Designing a minibinder against an aphid perlucin-like protein

The target is a perlucin-like protein from aphids of the tribe Aphidini, and the sequence here may be just one domain of it. Its binding site combines a helical surface rich in aromatic side chains with loops carrying many polar and acidic residues.

Target sequence: MIFSKGNVFIITLTTFIVFDMTTNAANEETGTNPKQGSYNSGMYTTLTTMPTAKWNVVQSGSKQFYLGTFFKANWFDSMAFCRYHGMQLASITSEQENADVVKQMQDFGYSTDSHFWTSGNDLSNEGSFVWLGNGQNFRYTNWLTGEPNNVKDDKGNDEDCVEFWYKGEEGFKWNDKFCTFEANFICELV

The starting binder, 66 residues in three helices: MSERRRRRIRRELLGSIKNKDERKEFKKFLKEHKKFVDPGTPTGRRQREFLEFMLDVLDEKDEEEE

Modelled complex:
């Protein structure tokens, strides 16, 4: 009875086992897209109990990054997912951190047209990029050539959220993207 | 932040965080993050105002759903 509904607030390893049966095959078939599927509210309870042993972990100096590849999600949902696991979307504040995260993404087979969210954004003030977790302006950057360009979509929406994008021969570098775009994501342990 | 930008971000936020439980957890995060944003700098003040704006949007949505 206690585990019959898998209440979100009972977060244990046994809760994960009970909820795993409700996860669509997308997160078990491959570690790569397009088979991952998109985040939806039906997945919330299952994914918030995912054991840390299944995460792809990156150690960078004193920081730990966790690659979120279980599903693709927009920037807001990606931040919410990181938060449910006691983390937050990643801030990439040094060349070492950037290199360590990029190496891990590439080592696990992510390449051409792969997208990973960070916490970087200019949502509060156009053109002024900050990391959500600390509210500080960017100091270290690694933009793709020509970025950020703030290209508007068909509806005039701005590209306010910052991702890693494997674009052509440049490899993984930073890009501004619509916050509603669905991508993999990077959490950081706080 | 302009009124046009506020309307867009409201639309995007509510279109993304649809579930009441997800909104509850996102609001918890916004409240905790707001505590650590330094209001003594222009960037920090803008960030606090932005976080308050998002909290207001999510609170209004919760009130609509009772």
């Amino acid at each position: 009875m206690i585990f019959s509904k898998g209440n979100v607030f009972i977060i244990t390893l046994t809760t994960f086992i009970v909820f795993d049966m409700t996860t669509n095959a997308a997160n078990e078939e491959t570690g790569t897209n397009p088979k991952q599927g998109s985040y939806n509210s039906g997945m919330y309870t299952t994914l918030t109990t995912m054991p840390t042993a299944k995460w792809n972990v990156v150690q960078s100096g004193s920081k730990q990054f966790y690659l979120g590849t279980f599903f693709k999600a927009n920037w807001f949902d990606s931040m919410a997912f990181c938060r449910y696991h006691g983390m937050q979307l990643a801030s990439i504040t040094s060349e070492q951190e950037n290199a360590d995260v990029v190496k891990q993404m590439q080592d696990f087979g992510y390449s051409t047209d792969s997208h990973f969210w960070t916490s970087g954004n200019d949502l509060s003030n156009e053109g002024s990029f900050v990391w959500l977790g600390n509210g500080q302006n960017f100091r270290y950057t690694n933009w793709l050539t020509g970025e950020p360009n703030n290209v508007k979509d068909d509806k005039g929406n701005d590209e306010d959220c910052v991702e890693f994008w494997y674009k052509g021969e440049e490899g993984f570098k930073w890009n501004d993207k619509f916050c509603t775009f669905e991508a993999n994501f990077i959490c950081e342990l706080v | 932040m302009s009124e046009r930008r506020r309307r867009r971000i409201r639309r995007e936020l509510l279109g993304s965080i649809k579930n009441k439980d997800e909104r509850k957890e996102f609001k918890k995060f916004l409240k905790e993050h707001k505590k650590f944003v330094d209001p003594g700098t222009p960037t920090g003040r803008r960030q606090r105002e932005f976080l308050e704006f998002m909290l207001d949007v999510l609170d209004e949505k919760d009130e609509e759903e009772e």

All structures and outcomes here come from computation, and none was measured in the laboratory.

At the outset, the binder's first helix runs from the target's acidic E126, D158 and D160 past L123 to F76. The second covers target M79, A80 and Y84, and the third lies along the target loop around S124. Each trial makes several swaps in the parent, the best design so far.

Trial 1 swaps L to K at position 13, Q to V at position 47 and F to L at position 50. The variant ranks far lower. In the parent, L13 rests on target F76, Q47 hydrogen-bonds to target S124, and F50 covers target L123. The variant has no reliable placement, but a charge beside an aromatic ring and a missing hydrogen bond are plausible costs.

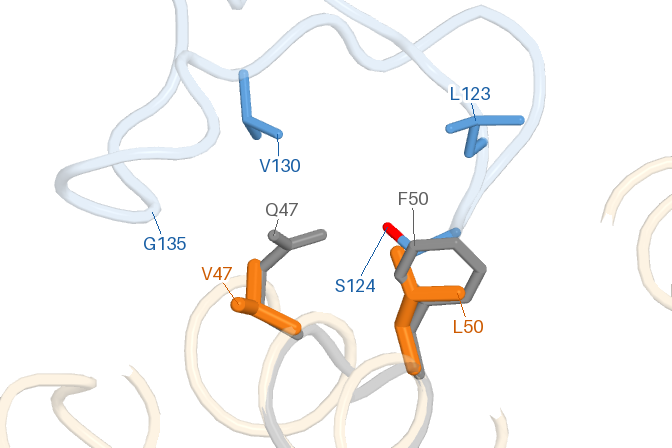
Q to V at position 47 and F to L at position 50, overlaid on the parent's pose near target L123, S124 and V130, with old side chains gray, new ones orange and target residues blue. The close-ups each come from a single predicted structure, whose polar contacts are dashed; some don't hold up in repeat predictions, and the text doesn't count them.

Trial 2 swaps R to F at position 5, D to F at position 21 and Q to R at position 47. Predicted binding is much weaker, with no dependable pose. The parent's R5, in the first helix, forms salt bridges with target E126, D158 and D160 and hydrogen-bonds to the backbone of D122 and L123. Phenylalanine can do neither, though the other swaps, facing target Y44 and S124, may also contribute.

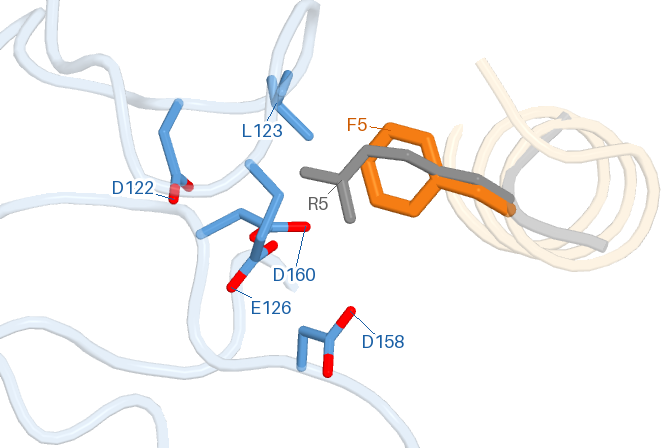
R to F at position 5, overlaid on the parent's pose near target E126, D158 and D160.

Trial 3 swaps R to M at position 5, R to W at position 11 and F to H at position 50. It underperforms badly in silico and cannot be placed with confidence. Both lost arginines faced the target's acidic loops, where R11 hydrogen-bonded to target N157. Histidine also offers target L123 a more polar partner.

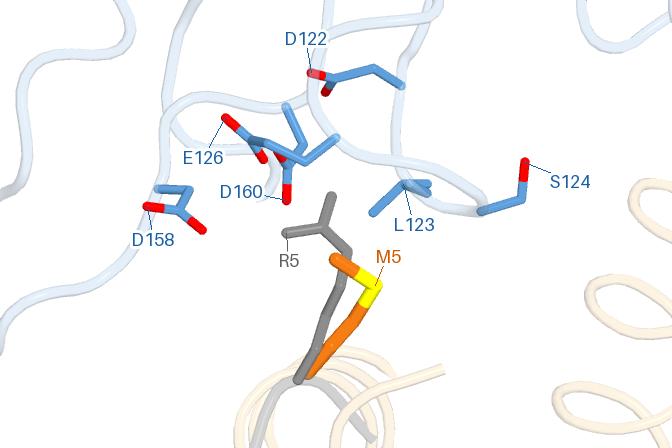
R to M at position 5, overlaid on the parent's pose near target D122, E126 and D160.

Trial 4 swaps I to V at position 17, F to Y at position 29 and F to L at position 50. The modelled interface improves greatly. V17, in a binder loop, keeps target F76 and adds contact with A80 and a backbone hydrogen bond to D77. Y29, in the second helix, still lies against target M79 and R83, and now hydrogen-bonds to Q88 and the backbone of L132. L50 retains target L123 and S124. Adding a hydroxyl while keeping the ring is an attractive explanation, but no swap is isolated. All three are carried into the new parent.

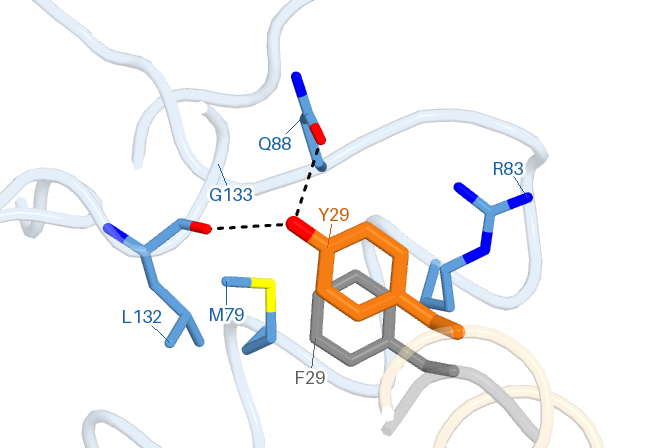
F to Y at position 29, with target M79, R83, Q88 and L132.

Trial 5 swaps E to D at position 12, E to R at position 25 and T to E at position 43. It ranks far below the new parent. D12 keeps target F76 and T180, and E43 gains a hydrogen bond to target N137, but R25 leaves target Y84 for Y44. The binder shifts and its E22 loses target Y39 and Y44, which may outweigh the gains.

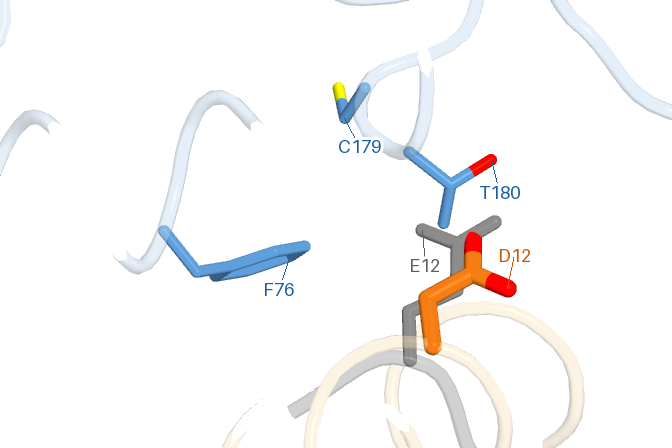
E to D at position 12, with target F76 and T180.

Trial 6 swaps R to M at position 5 and S to R at position 16. The pair is predicted to weaken binding sharply, leaving no trustworthy pose. Methionine cannot replace R5's salt bridges, and arginine may be too large where the small S16 hydrogen-bonded to target N74.

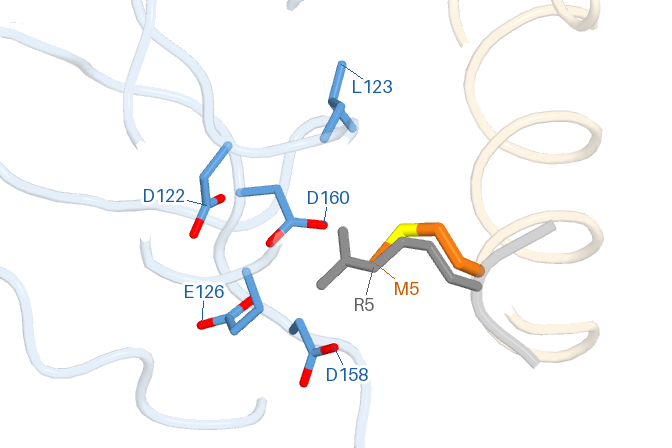
R to M at position 5, superimposed on the parent's pose beside target E126, D158 and D160.

Trial 7 swaps H to I at position 33 and M to Y at position 54. The variant ranks far lower, and its placement is uncertain. The parent's H33 hydrogen-bonds to the backbone of target L132, which isoleucine's side chain cannot do. A rigid tyrosine may also fit poorly where flexible M54 met target F76.

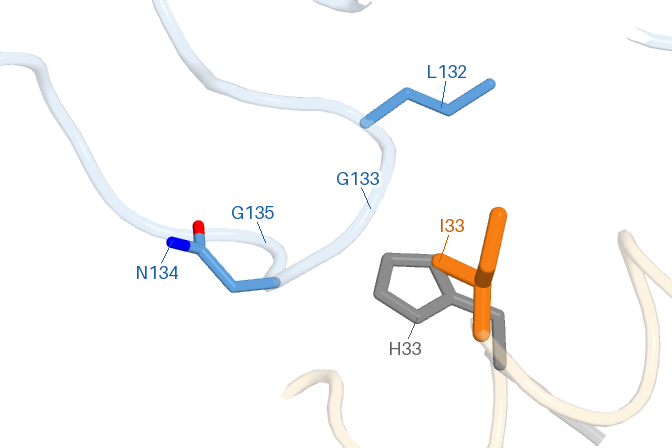
H to I at position 33, overlaid on the parent's pose near target L132, G133 and N134.

Trial 8 swaps E to I at position 22 and R to N at position 46. Predicted binding is stronger. In the second helix, I22 gives up glutamate's hydrogen bond to target Y39, keeps Y44 and Y84, and adds T48 and A80. This largely nonpolar pocket probably suits a hydrocarbon better than a charge. N46 only grazes target N125, which R46 leaned on, and its share in the result is unknown. Both swaps join the parent.

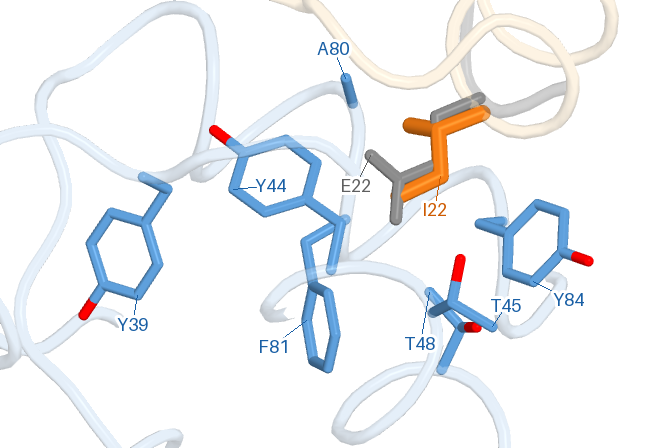
E to I at position 22, with target Y44, T48, A80 and Y84.

Trial 9 swaps R to Y at position 5 and I to L at position 22. The modelled interface deteriorates markedly. Y5 hydrogen-bonds to target E126 but loses arginine's salt bridges and backbone hydrogen bonds, while L22 no longer reaches target T48. The missing charge seems the likelier cause, although side-chain branching may matter too.

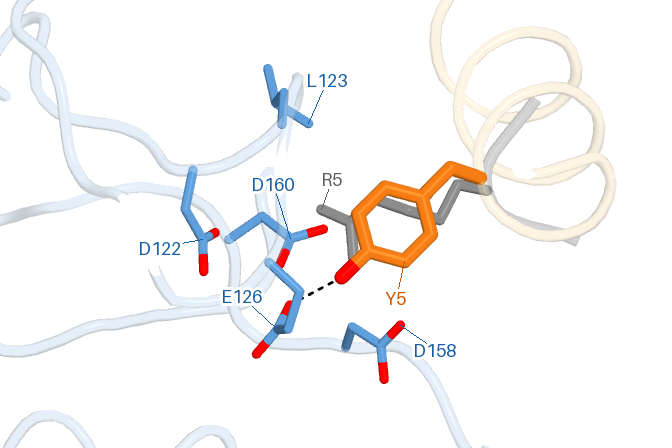
R to Y at position 5, with target L123, E126, D158 and D160.

Trial 10 swaps R to P at position 11 and K to M at position 18. It underperforms heavily in silico, without a credible pose. The parent's K18 hardly meets target S41, so suspicion falls on proline, which cannot make R11's hydrogen bond to target N157 and tends to break helices.

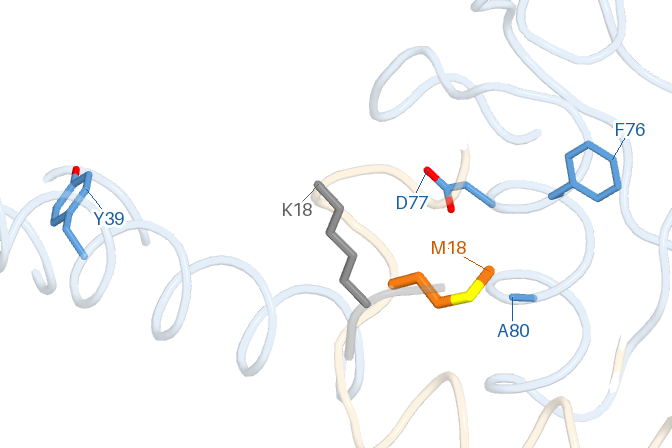
K to M at position 18, with target Y39, F76 and D77.

Trial 11 swaps N to A at position 19, E to W at position 25 and L to I at position 51. Predicted binding is far weaker. Positions 19 and 51 lose only marginal contacts, and W25 extends from target Y84 onto A80 and R83. However, binder R4 and V17 lose their hydrogen bonds to target G156 and D77, so the added bulk may disturb the fit elsewhere.

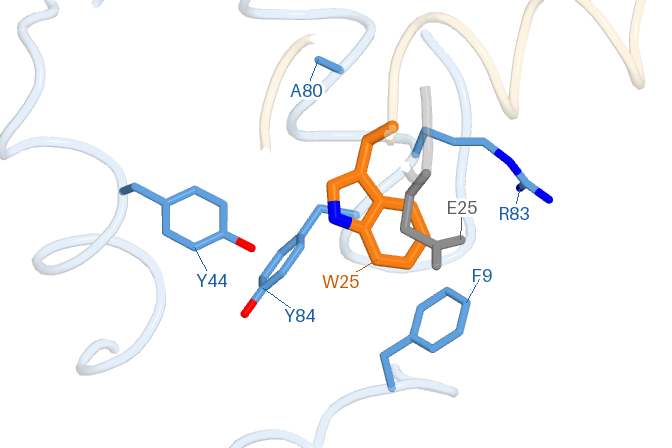
E to W at position 25, with target A80, R83 and Y84.

Trial 12 swaps L to K at position 13, K to M at position 18 and L to K at position 50. It ranks far lower and finds no convincing placement. Position 18 is peripheral, but the leucines covered target F76 and L123, and burying lysines against those nonpolar groups is probably costly.

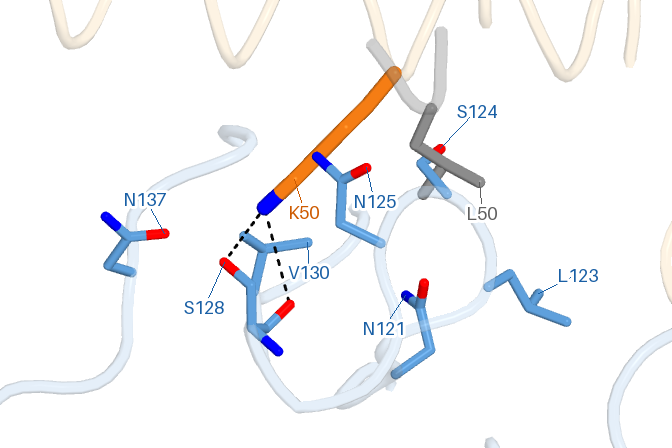
L to K at position 50, with target L123, S124 and V130.

Trial 13 swaps D to F at position 21, F to M at position 26 and N to Y at position 46. The variant ranks lower. F21 only brushes target Y84, where D21 sat closely. M26 keeps target M79 and A80, and Y46 settles against target S124 and N125. These mixed changes do not clearly explain the drop.

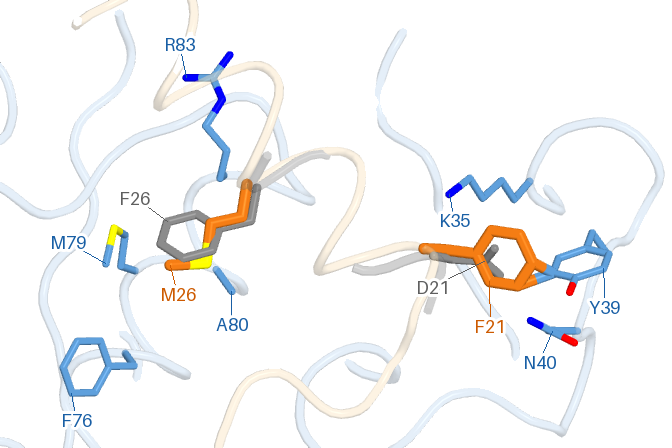
F to M at position 26 and D to F at position 21, with target Y39, F76, M79 and A80.

Trial 14 swaps R to P at position 8, F to M at position 26 and Y to S at position 29. The modelled interface deteriorates severely. P8 loses arginine's salt bridge to target D160 and may distort the first helix. S29 gives up target M79 and Q88 and scarcely reaches R83. M26 adds target F76, but the binder as a whole shifts.

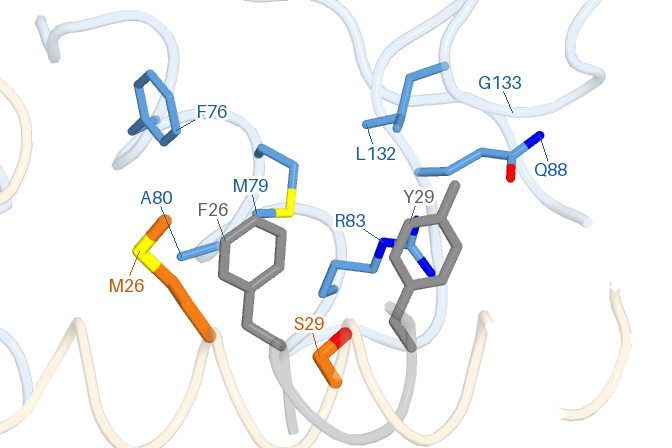
F to M at position 26 and Y to S at position 29, with target M79, A80, R83 and Q88.

Trial 15 swaps K to R at position 18, N to K at position 19 and F to R at position 26. Together they are predicted to weaken binding greatly. R18 and K19 form new salt bridges to target D77 and E182, but R26 abandons target M79 and A80 for Y84, and the binder moves. The new charge pairs apparently cannot make up for the lost nonpolar fit.

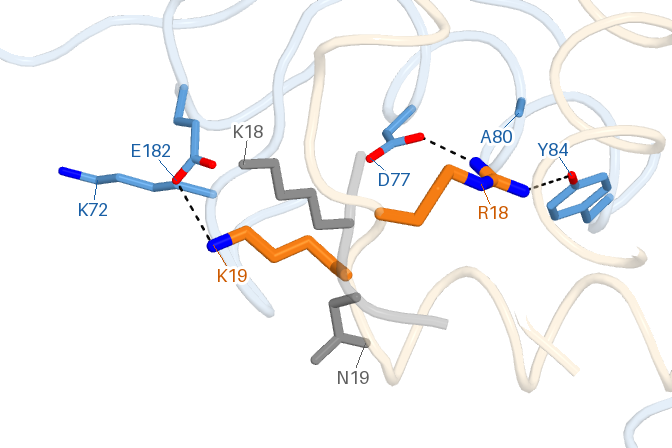
K to R at position 18 and N to K at position 19, with the parent overlaid on the variant's pose near target D77, Y84 and E182.

Trial 16 swaps R to K at position 5, S to H at position 16 and H to A at position 33. It ranks far lower. K5 preserves much of arginine's network but misses target D158, H16 keeps the hydrogen bond to target N74, and A33 loses the one to target L132. The losses at positions 5 and 33 could both contribute.

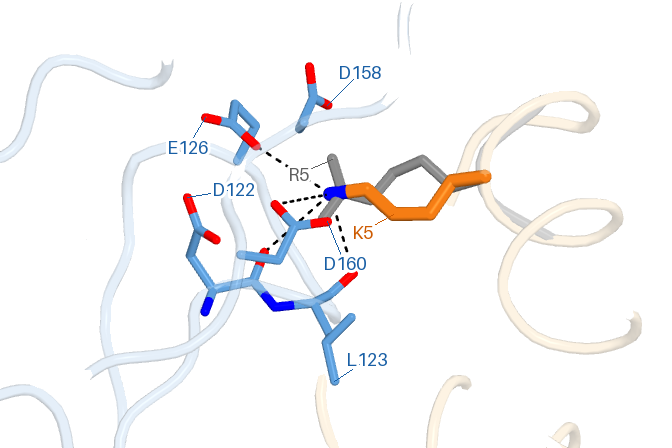
R to K at position 5, with target E126, D158 and D160.

The best design overall comes from trial 8. It carries V17, I22, Y29, N46 and L50, ranks far higher than the start, and has a confidently predicted interface.

Final sequence: MSERRRRRIRRELLGSVKNKDIRKEFKKYLKEHKKFVDPGTPTGRNQRELLEFMLDVLDEKDEEEE

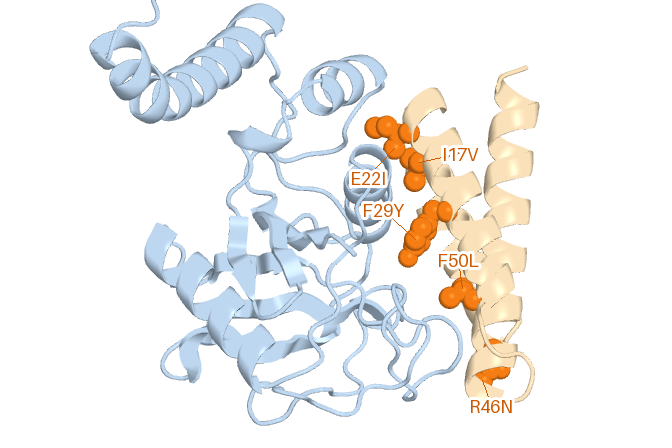
The final complex, with the target pale blue, the binder pale orange and side chains that differ from the start as orange spheres.

Because swaps always come in groups, the lessons for single positions are inferences. The predictions favor arginines at binder positions 5, 8 and 11, facing the target's acidic loops; every variant replacing R5 ranks far lower, even the one with lysine. They favor nonpolar side chains over the target's nonpolar surfaces: binder L13 and V17 on target F76, I22 among target Y44, A80 and Y84, F26 on target M79, and L50 on target L123. Around these, they favor hydrogen-bonding residues: binder S16, Y29, H33 and Q47, meeting target N74, Q88, the L132 backbone and S124, respectively. They disfavor proline in the first helix, positive charge at positions 13, 26 and 50, and small side chains in place of the rings at 29 and 33.